# Mutating a nanobody against 8-oxo-dGTP diphosphatase

The target is a bacterial 8-oxo-dGTP diphosphatase: MILYSLMKEVAAAIILDDEKRILLARRKTGEVLAGYWEFPGGKIEDGETPQQCIERELFEELNVKSVGKKILGEIIYHYNRNKIKLIGVLTDLIDKNFLLTVHDKILWVSSTKVLNYNLAPADVVLFQKIRRYIKNV

The starting nanobody, numbered sequentially along its chain, is: QVQLQESGGGLVQAGGSLRLSCAASGNTFSDLNIGWYRQAPGKEREFVAAINSDGRTNYADSVKGRFTISRDNAKNTVYLQMNSLKPEDTAVYYCASNANEYWGQGTQVTVSS

Predicted starting complex, target first:
Amino acid sequence: MILYSLMKEVAAAIILDDEKRILLARRKTGEVLAGYWEFPGGKIEDGETPQQCIERELFEELNVKSVGKKILGEIIYHYNRNKIKLIGVLTDLIDKNFLLTVHDKILWVSSTKVLNYNLAPADVVLFQKIRRYIKNV
Amino acid sequence: QVQLQESGGGLVQAGGSLRLSCAASGNTFSDLNIGWYRQAPGKEREFVAAINSDGRTNYADSVKGRFTISRDNAKNTVYLQMNSLKPEDTAVYYCASNANEYWGQGTQVTVSS
Repeated sequence: MILYSLMKEVAAAIILDDEKRILLARRKTGEVLAGYWEFPGGKIEDGETPQQCIERELFEELNVKSVGKKILGEIIYHYNRNKIKLIGVLTDLIDKNFLLTVHDKILWVSSTKVLNYNLAPADVVLFQKIRRYIKNV
Repeated sequence: QVQLQESGGGLVQAGGSLRLSCAASGNTFSDLNIGWYRQAPGKEREFVAAINSDGRTNYADSVKGRFTISRDNAKNTVYLQMNSLKPEDTAVYYCASNANEYWGQGTQVTVSS
């Protein structure tokens, strides 16, 4: 039997408003990394593109319609004995009437202040890689 | 500004049904996504169900198949039909909108065993 080591692929939504502020969401109590801020998203399911994953996850987590657009970048992050591929997807919201399910707070934050928030460790690394591209979008 | 008012709560035996209503006041109802949340004593408020302005719905796993959310835009009202009620459904039920910025006052649902 050949055992395959599968790396989890995760998509993260990079959402900008008209003022180029970025949407962050805080994980609620009881979740892994409770109290950390993140770019909303989740695990890519079999047969999904990263864009489709983001569109599904934003509906499930924030109850909003969205359009996943270009990939801004990706990183590989080591979590304990596991590793993940975290993919940053530029994302447009069709509506902003959020209803939170797994988060307890959302904020629009200036791109220069994103790292002042206690981001999940992988999200810090992703943002550092993609932040220059955010200014060009 | 949106104001939300819940009604329809009460005491019911396990296996019974209740229908909650969330009446919205204001001229923007048809654009709102409306959600139901609940909070049991000593627990955090949790998501129950949502209905978007386009009619799409989302449900917590714990209520799928038992609860149905619907909306009537002519009456500016969202309904939560709760069937096959269990004691663990006992909570204060709130409706909410717009990034959980607008909340109703809550309606108590008590399910006796």

None of these binders has been made or tested; structures and binding effects alike are predictions.

## CDR1 and CDR3 beside the target's 97–100 loop

The first round pairs Gly35Asp in CDR1 with Ala96Lys in CDR3, which is predicted to be very unfavorable for binding. Both original residues graze the target's Leu99, and the variant finds no reliable pose. Larger, charged side chains probably fit poorly beside a leucine, though we cannot separate their effects.

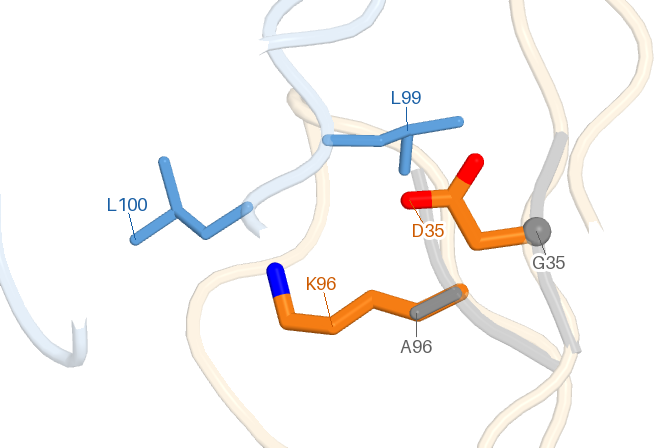
Gly35Asp and Ala96Lys laid onto the earlier pose near target Leu99 and Leu100, with old side chains gray, new ones orange and target residues blue. Dashes in these pictures mark polar contacts in a single prediction; a bond that most other predictions lack is treated as absent in the text.

Next comes Asn98Val in CDR3, and predicted binding is diminished. The asparagine brushes the target's Asn97 and Phe98, while valine reaches only Phe98. Framework Glu44 also loses its hydrogen bond to target Thr29. These small changes give no firm explanation.

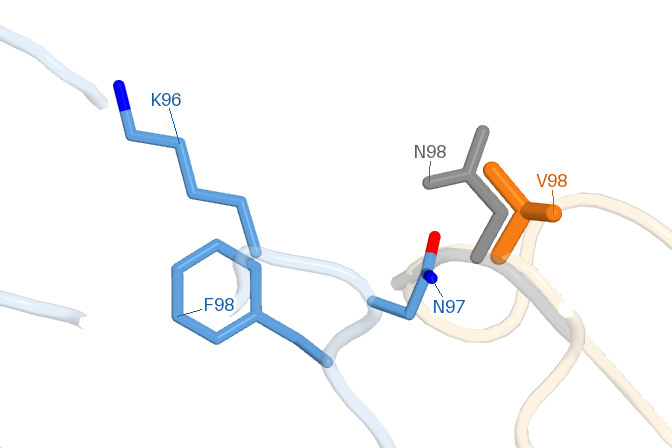
Asn98Val with target Lys96, Asn97 and Phe98.

## CDR2 and CDR1 around the target's Phe59 and Asn63

The variant with Asp54Tyr and Asn58Tyr, both in CDR2, should bind far less tightly than the running best. Asp54 lies at the edge of the target's Lys65, while Asn58 rests on target Phe59 and hydrogen-bonds to the Glu60 backbone. With two tyrosines the pose becomes uncertain, perhaps because one or both rings are too bulky.

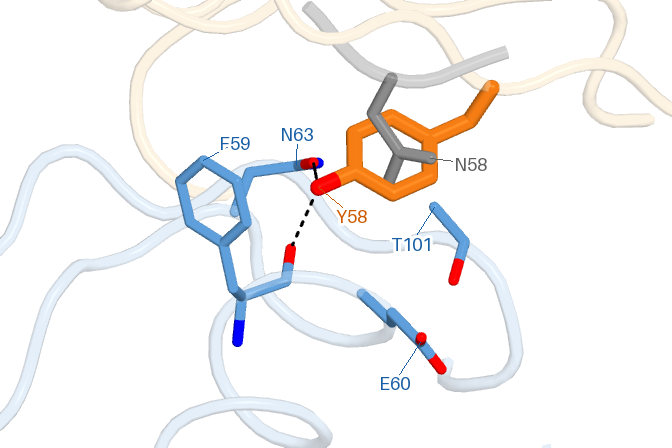
Asn58Tyr with target Phe59, Glu60, Asn63 and Thr101.

With Ala50Gly in CDR2, the binder is predicted to grip the target better. Alanine and glycine both just skim the target's Asn63 and Leu99, so direct contacts do not explain the gain; losing a methyl may let neighboring residues settle. The bond from Glu44 to target Thr29 disappears here too, suggesting it is dispensable. Gly50 joins the running best.

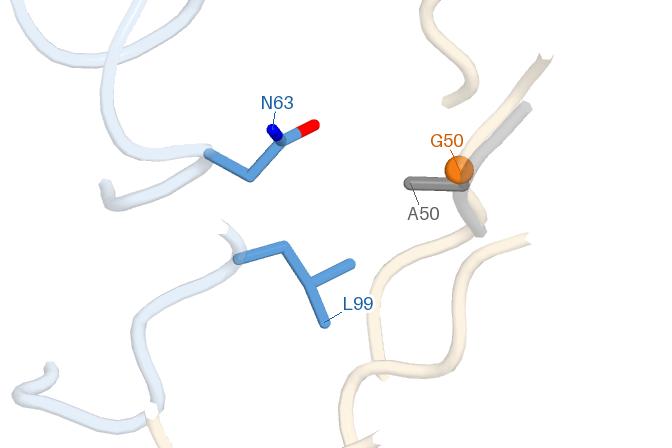
Ala50Gly with target Asn63 and Leu99.

Once Asn33Lys in CDR1 and Asn58Thr are made, the modelled grip is far looser. In the running best, Asn33 hydrogen-bonds to the target's Asp95 and the backbones of Asn63 and Asn97, and lies against Asn97 and Leu99. Asn58 bonds to target Asn63 as well as Glu60. Both amide networks are disturbed at once, and no convincing complex emerges.

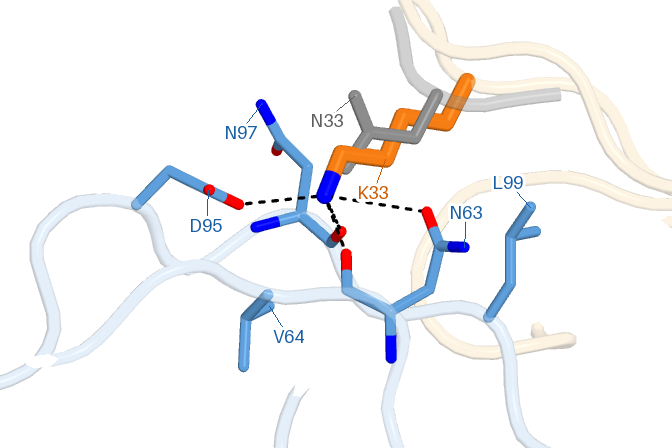
Asn33Lys with target Asn63, Val64, Asp95, Asn97 and Leu99.

## The margins of the CDR contacts

Think of Ser97Lys with Asn98Lys, in CDR3, as a large predicted downgrade. The binder's Ser97 only grazes target Leu99, and its Asn98 grazes target Asn97 and Phe98, yet the variant cannot be placed with confidence. Light contact need not mean there is room for two long, positive side chains.

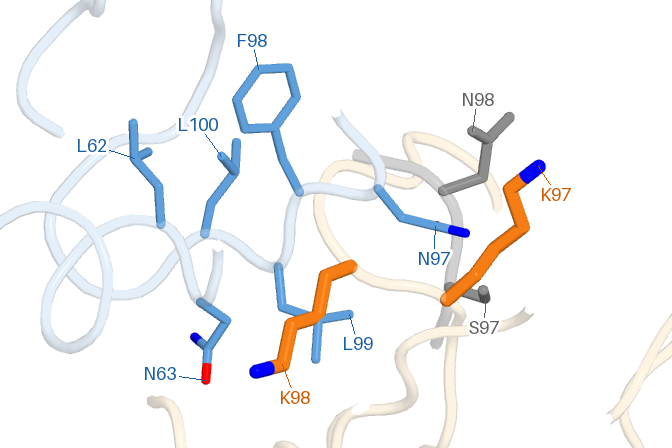
Ser97Lys and Asn98Lys laid onto the earlier pose near target Leu62, Asn63 and residues 97–100.

Asp54Asn, in CDR2, is computed to be strongly unfavorable. In the running best, Asp54 forms a salt bridge with the target's Lys65, whereas asparagine keeps no lasting contact. The two side chains have almost the same shape, so the negative charge is very likely what matters.

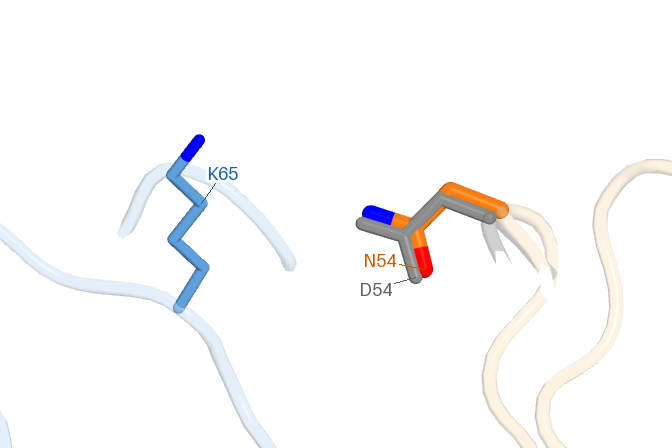
Asp54Asn with target Lys65.

The following round examines Ile34Met in CDR1, and modelled binding is weakened. Either residue makes only glancing contact with target Leu99. Elsewhere, the binder's Asn52 comes to rest on target Phe59, but its Asn100 loses a hydrogen bond to the backbone of target Leu100, so the cost may be indirect.

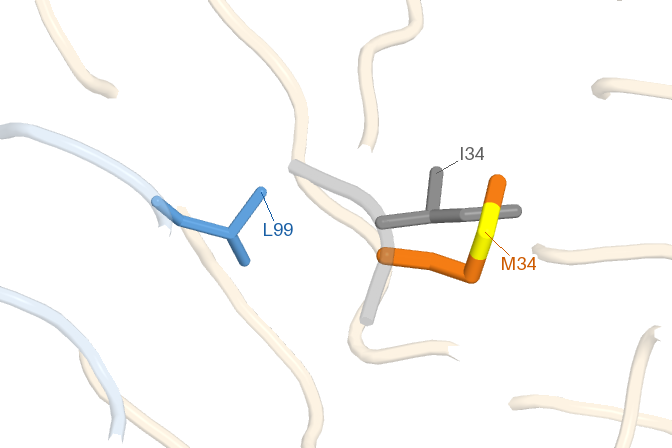
Ile34Met with target Leu99.

The Gly35Trp variant should bind much less tightly than the running best. Glycine sits just within reach of target Leu99, and tryptophan leaves the binder without a credible pose. Together with the first round, this suggests there is little space at this CDR1 position.

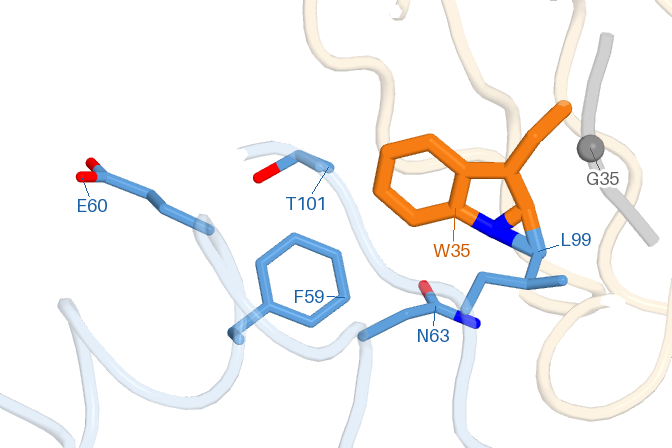
Gly35Trp with target Phe59, Glu60, Asn63, Leu99 and Thr101.

With Leu32Asn, also in CDR1, the predicted grip is about the same. Leucine has no consistent contact with the target, and asparagine merely brushes target Asn97. This side chain seems peripheral, and the running best keeps leucine.

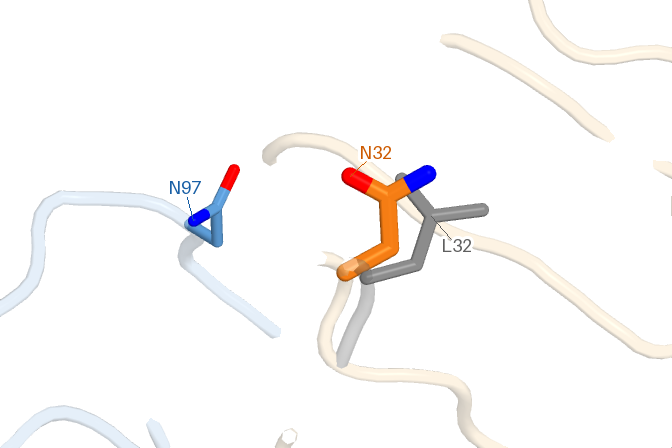
Leu32Asn with target Asn97.

## CDR2 and CDR1 between the target's Phe59 and Leu99

Once Asn52Leu is made in CDR2, the binder is expected to hold the target more tightly than the running best does. It gives up a hydrogen bond to the backbone of target Asn63 and instead packs against Phe59 and Asn63, while the binder's Asp54 gains packing on target Lys65. Covering the aromatic ring with a nonpolar side chain is plausibly worth more than the lost bond. Leu52 is carried forward.

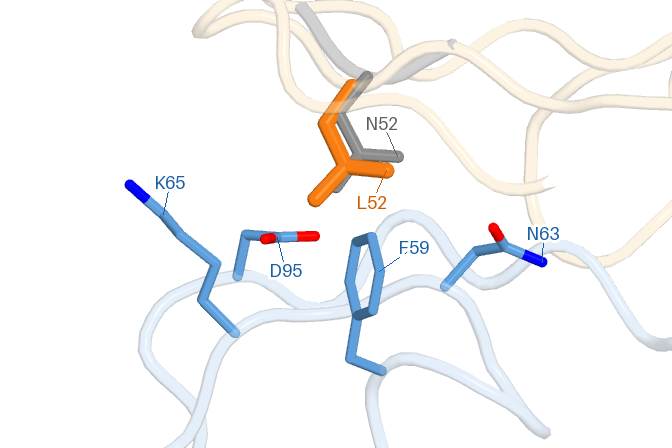
Asn52Leu with target Phe59, Asn63, Lys65 and Asp95.

Think of Ile34Met, now tried alongside Leu52, as neutral for predicted binding. Both side chains again skim target Leu99, and this time the binder's Ala99 loses contact with target Ile106. Methionine helps in neither background, so isoleucine stays.

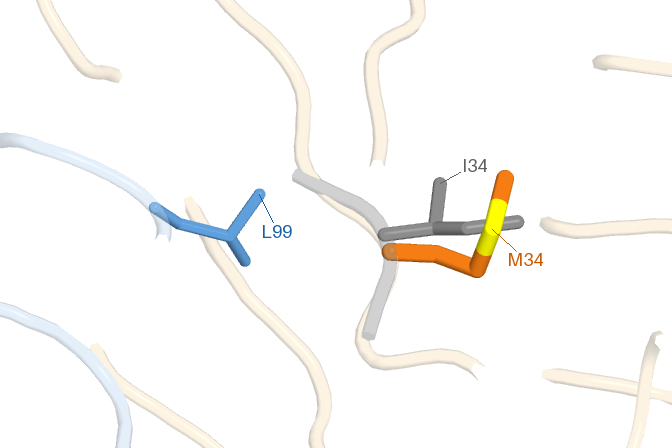
Ile34Met in the Leu52 background, with target Leu99.

Asn33Trp with Ser97Thr is predicted to be highly unfavorable. Tryptophan cannot reproduce the compact set of bonds from Asn33 to the target's Asn63, Asp95 and Asn97, and threonine adds a methyl where serine grazes target Leu99. No dependable pose remains. The tryptophan is the more drastic change, but this pair does not isolate it.

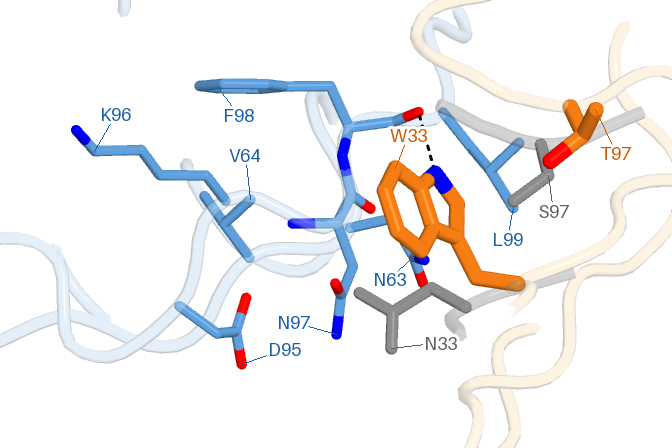
Asn33Trp and Ser97Thr with target Asn63, Val64 and residues 95–99.

Here Asn58His is examined alone, and predicted binding falls sharply. Histidine still lies on target Phe59 and bonds to Asn63, but it lacks the asparagine's hydrogen bonds to the backbones of Phe59 and Glu60. Those bonds probably require the small amide, which would also fit the earlier pairs containing tyrosine or threonine here.

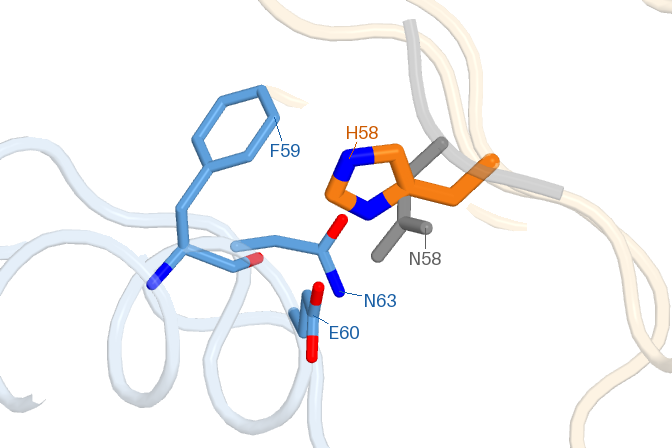
Asn58His with target Phe59, Glu60 and Asn63.

The Asn33Gln variant should bind far more weakly than the running best. Glutamine keeps the bond to the target's Asn97 backbone and the packing on Asn97 and Leu99, but loses the bonds to Asn63 and Asp95. The binder's Asp54 also stops packing on target Lys65. One extra methylene apparently puts the same amide out of register.

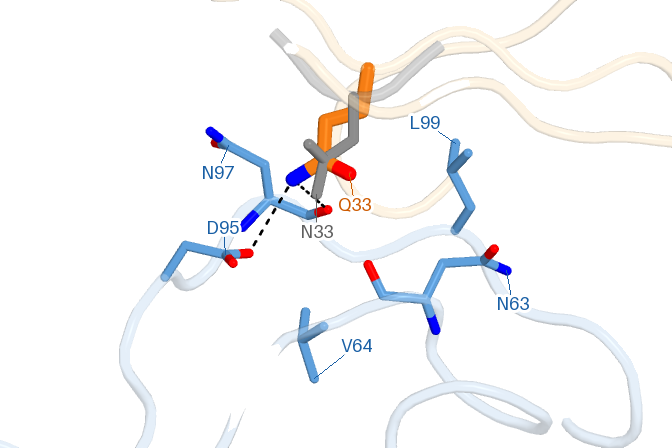
Asn33Gln with target Asn63, Val64, Asp95, Asn97 and Leu99.

With Gly35Asn and Leu52His, the modelled grip is much worse. One mutation adds a side chain beside target Leu99, and the other puts a polar ring where leucine covers target Phe59 and Asn63. The pose is no longer well defined, and either could be responsible.

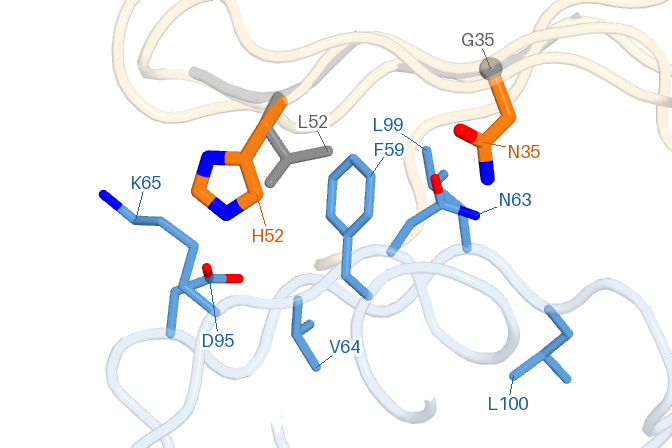
Gly35Asn and Leu52His laid onto the earlier pose near target Phe59, Asn63, Lys65 and Leu99.

## Contacts along the target's Phe59, Lys65 and 97–100 loop

Once Asp31Thr in CDR1 and Arg56Gln in CDR2 are made, the binder should grip more tightly than the running best does. Thr31 keeps the backbone hydrogen bond to target Asn97, and Gln56 rests on target Phe59 as arginine did. Packing on target Lys65 passes from the binder's Asp54 to its Leu52. Removing a positive charge that sat close to Lys65 in the starting design may help, but neither mutation is tested alone. Both are kept.

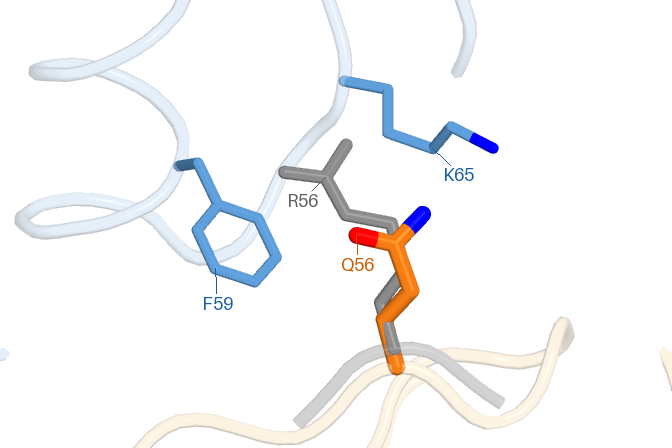
Arg56Gln with target Phe59 and Lys65.

Think of Asn100Ala in CDR3 as a neutral mutation in the prediction. The asparagine packs against target Leu100 and bonds to its backbone, while alanine only brushes target Phe98. Those contacts seem to be worth little, which also cautions against blaming the first Ile34Met result on that bond alone. Asn100 stays.

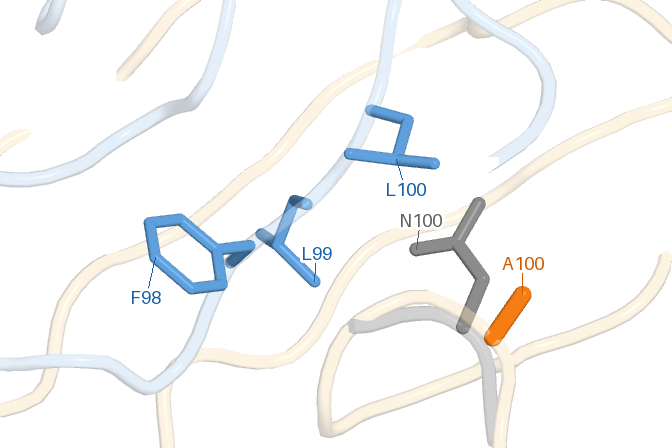
Asn100Ala with target Phe98, Leu99 and Leu100.

## What the target wants

The best design carries Asp31Thr, Ala50Gly, Asn52Leu and Arg56Gln. It has a confidently modelled interface and is predicted to bind far better than the starting nanobody.

Its sequence is: QVQLQESGGGLVQAGGSLRLSCAASGNTFSTLNIGWYRQAPGKEREFVAGILSDGQTNYADSVKGRFTISRDNAKNTVYLQMNSLKPEDTAVYYCASNANEYWGQGTQVTVSS

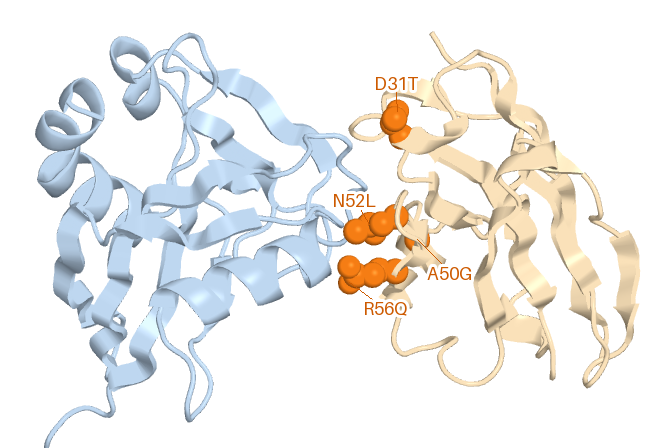
The final complex, with the target pale blue, the binder pale orange and side chains that differ from the start as orange spheres.

The predictions favor three precise polar anchors on the binder. Asn33 ties together the target's Asn63, Asp95 and Asn97; Asn58 bonds to Asn63 and the backbone of Phe59 and Glu60; and negatively charged Asp54 pairs with Lys65. Even close substitutes are costly at all three.

Around these, they favor nonpolar leucine at binder position 52, against the target's Phe59, and glycine at 50. Thr31 and Gln56 are favored as a pair. The binder's Thr31, Ala99 and framework Tyr37 hydrogen-bond to the backbone of the target's 97–100 loop, and framework Phe47 packs on target Asn63 and Thr101, though Tyr37, Phe47 and Ala99 were never varied. Binder positions 32 and 100 each tolerate the one substitution tried.

The predictions argue against adding bulk or charge where the binder passes close to the target's Leu99. Gly35 is the clearest case, and the paired mutations suggest the same caution for the binder's Ala96 and Ser97.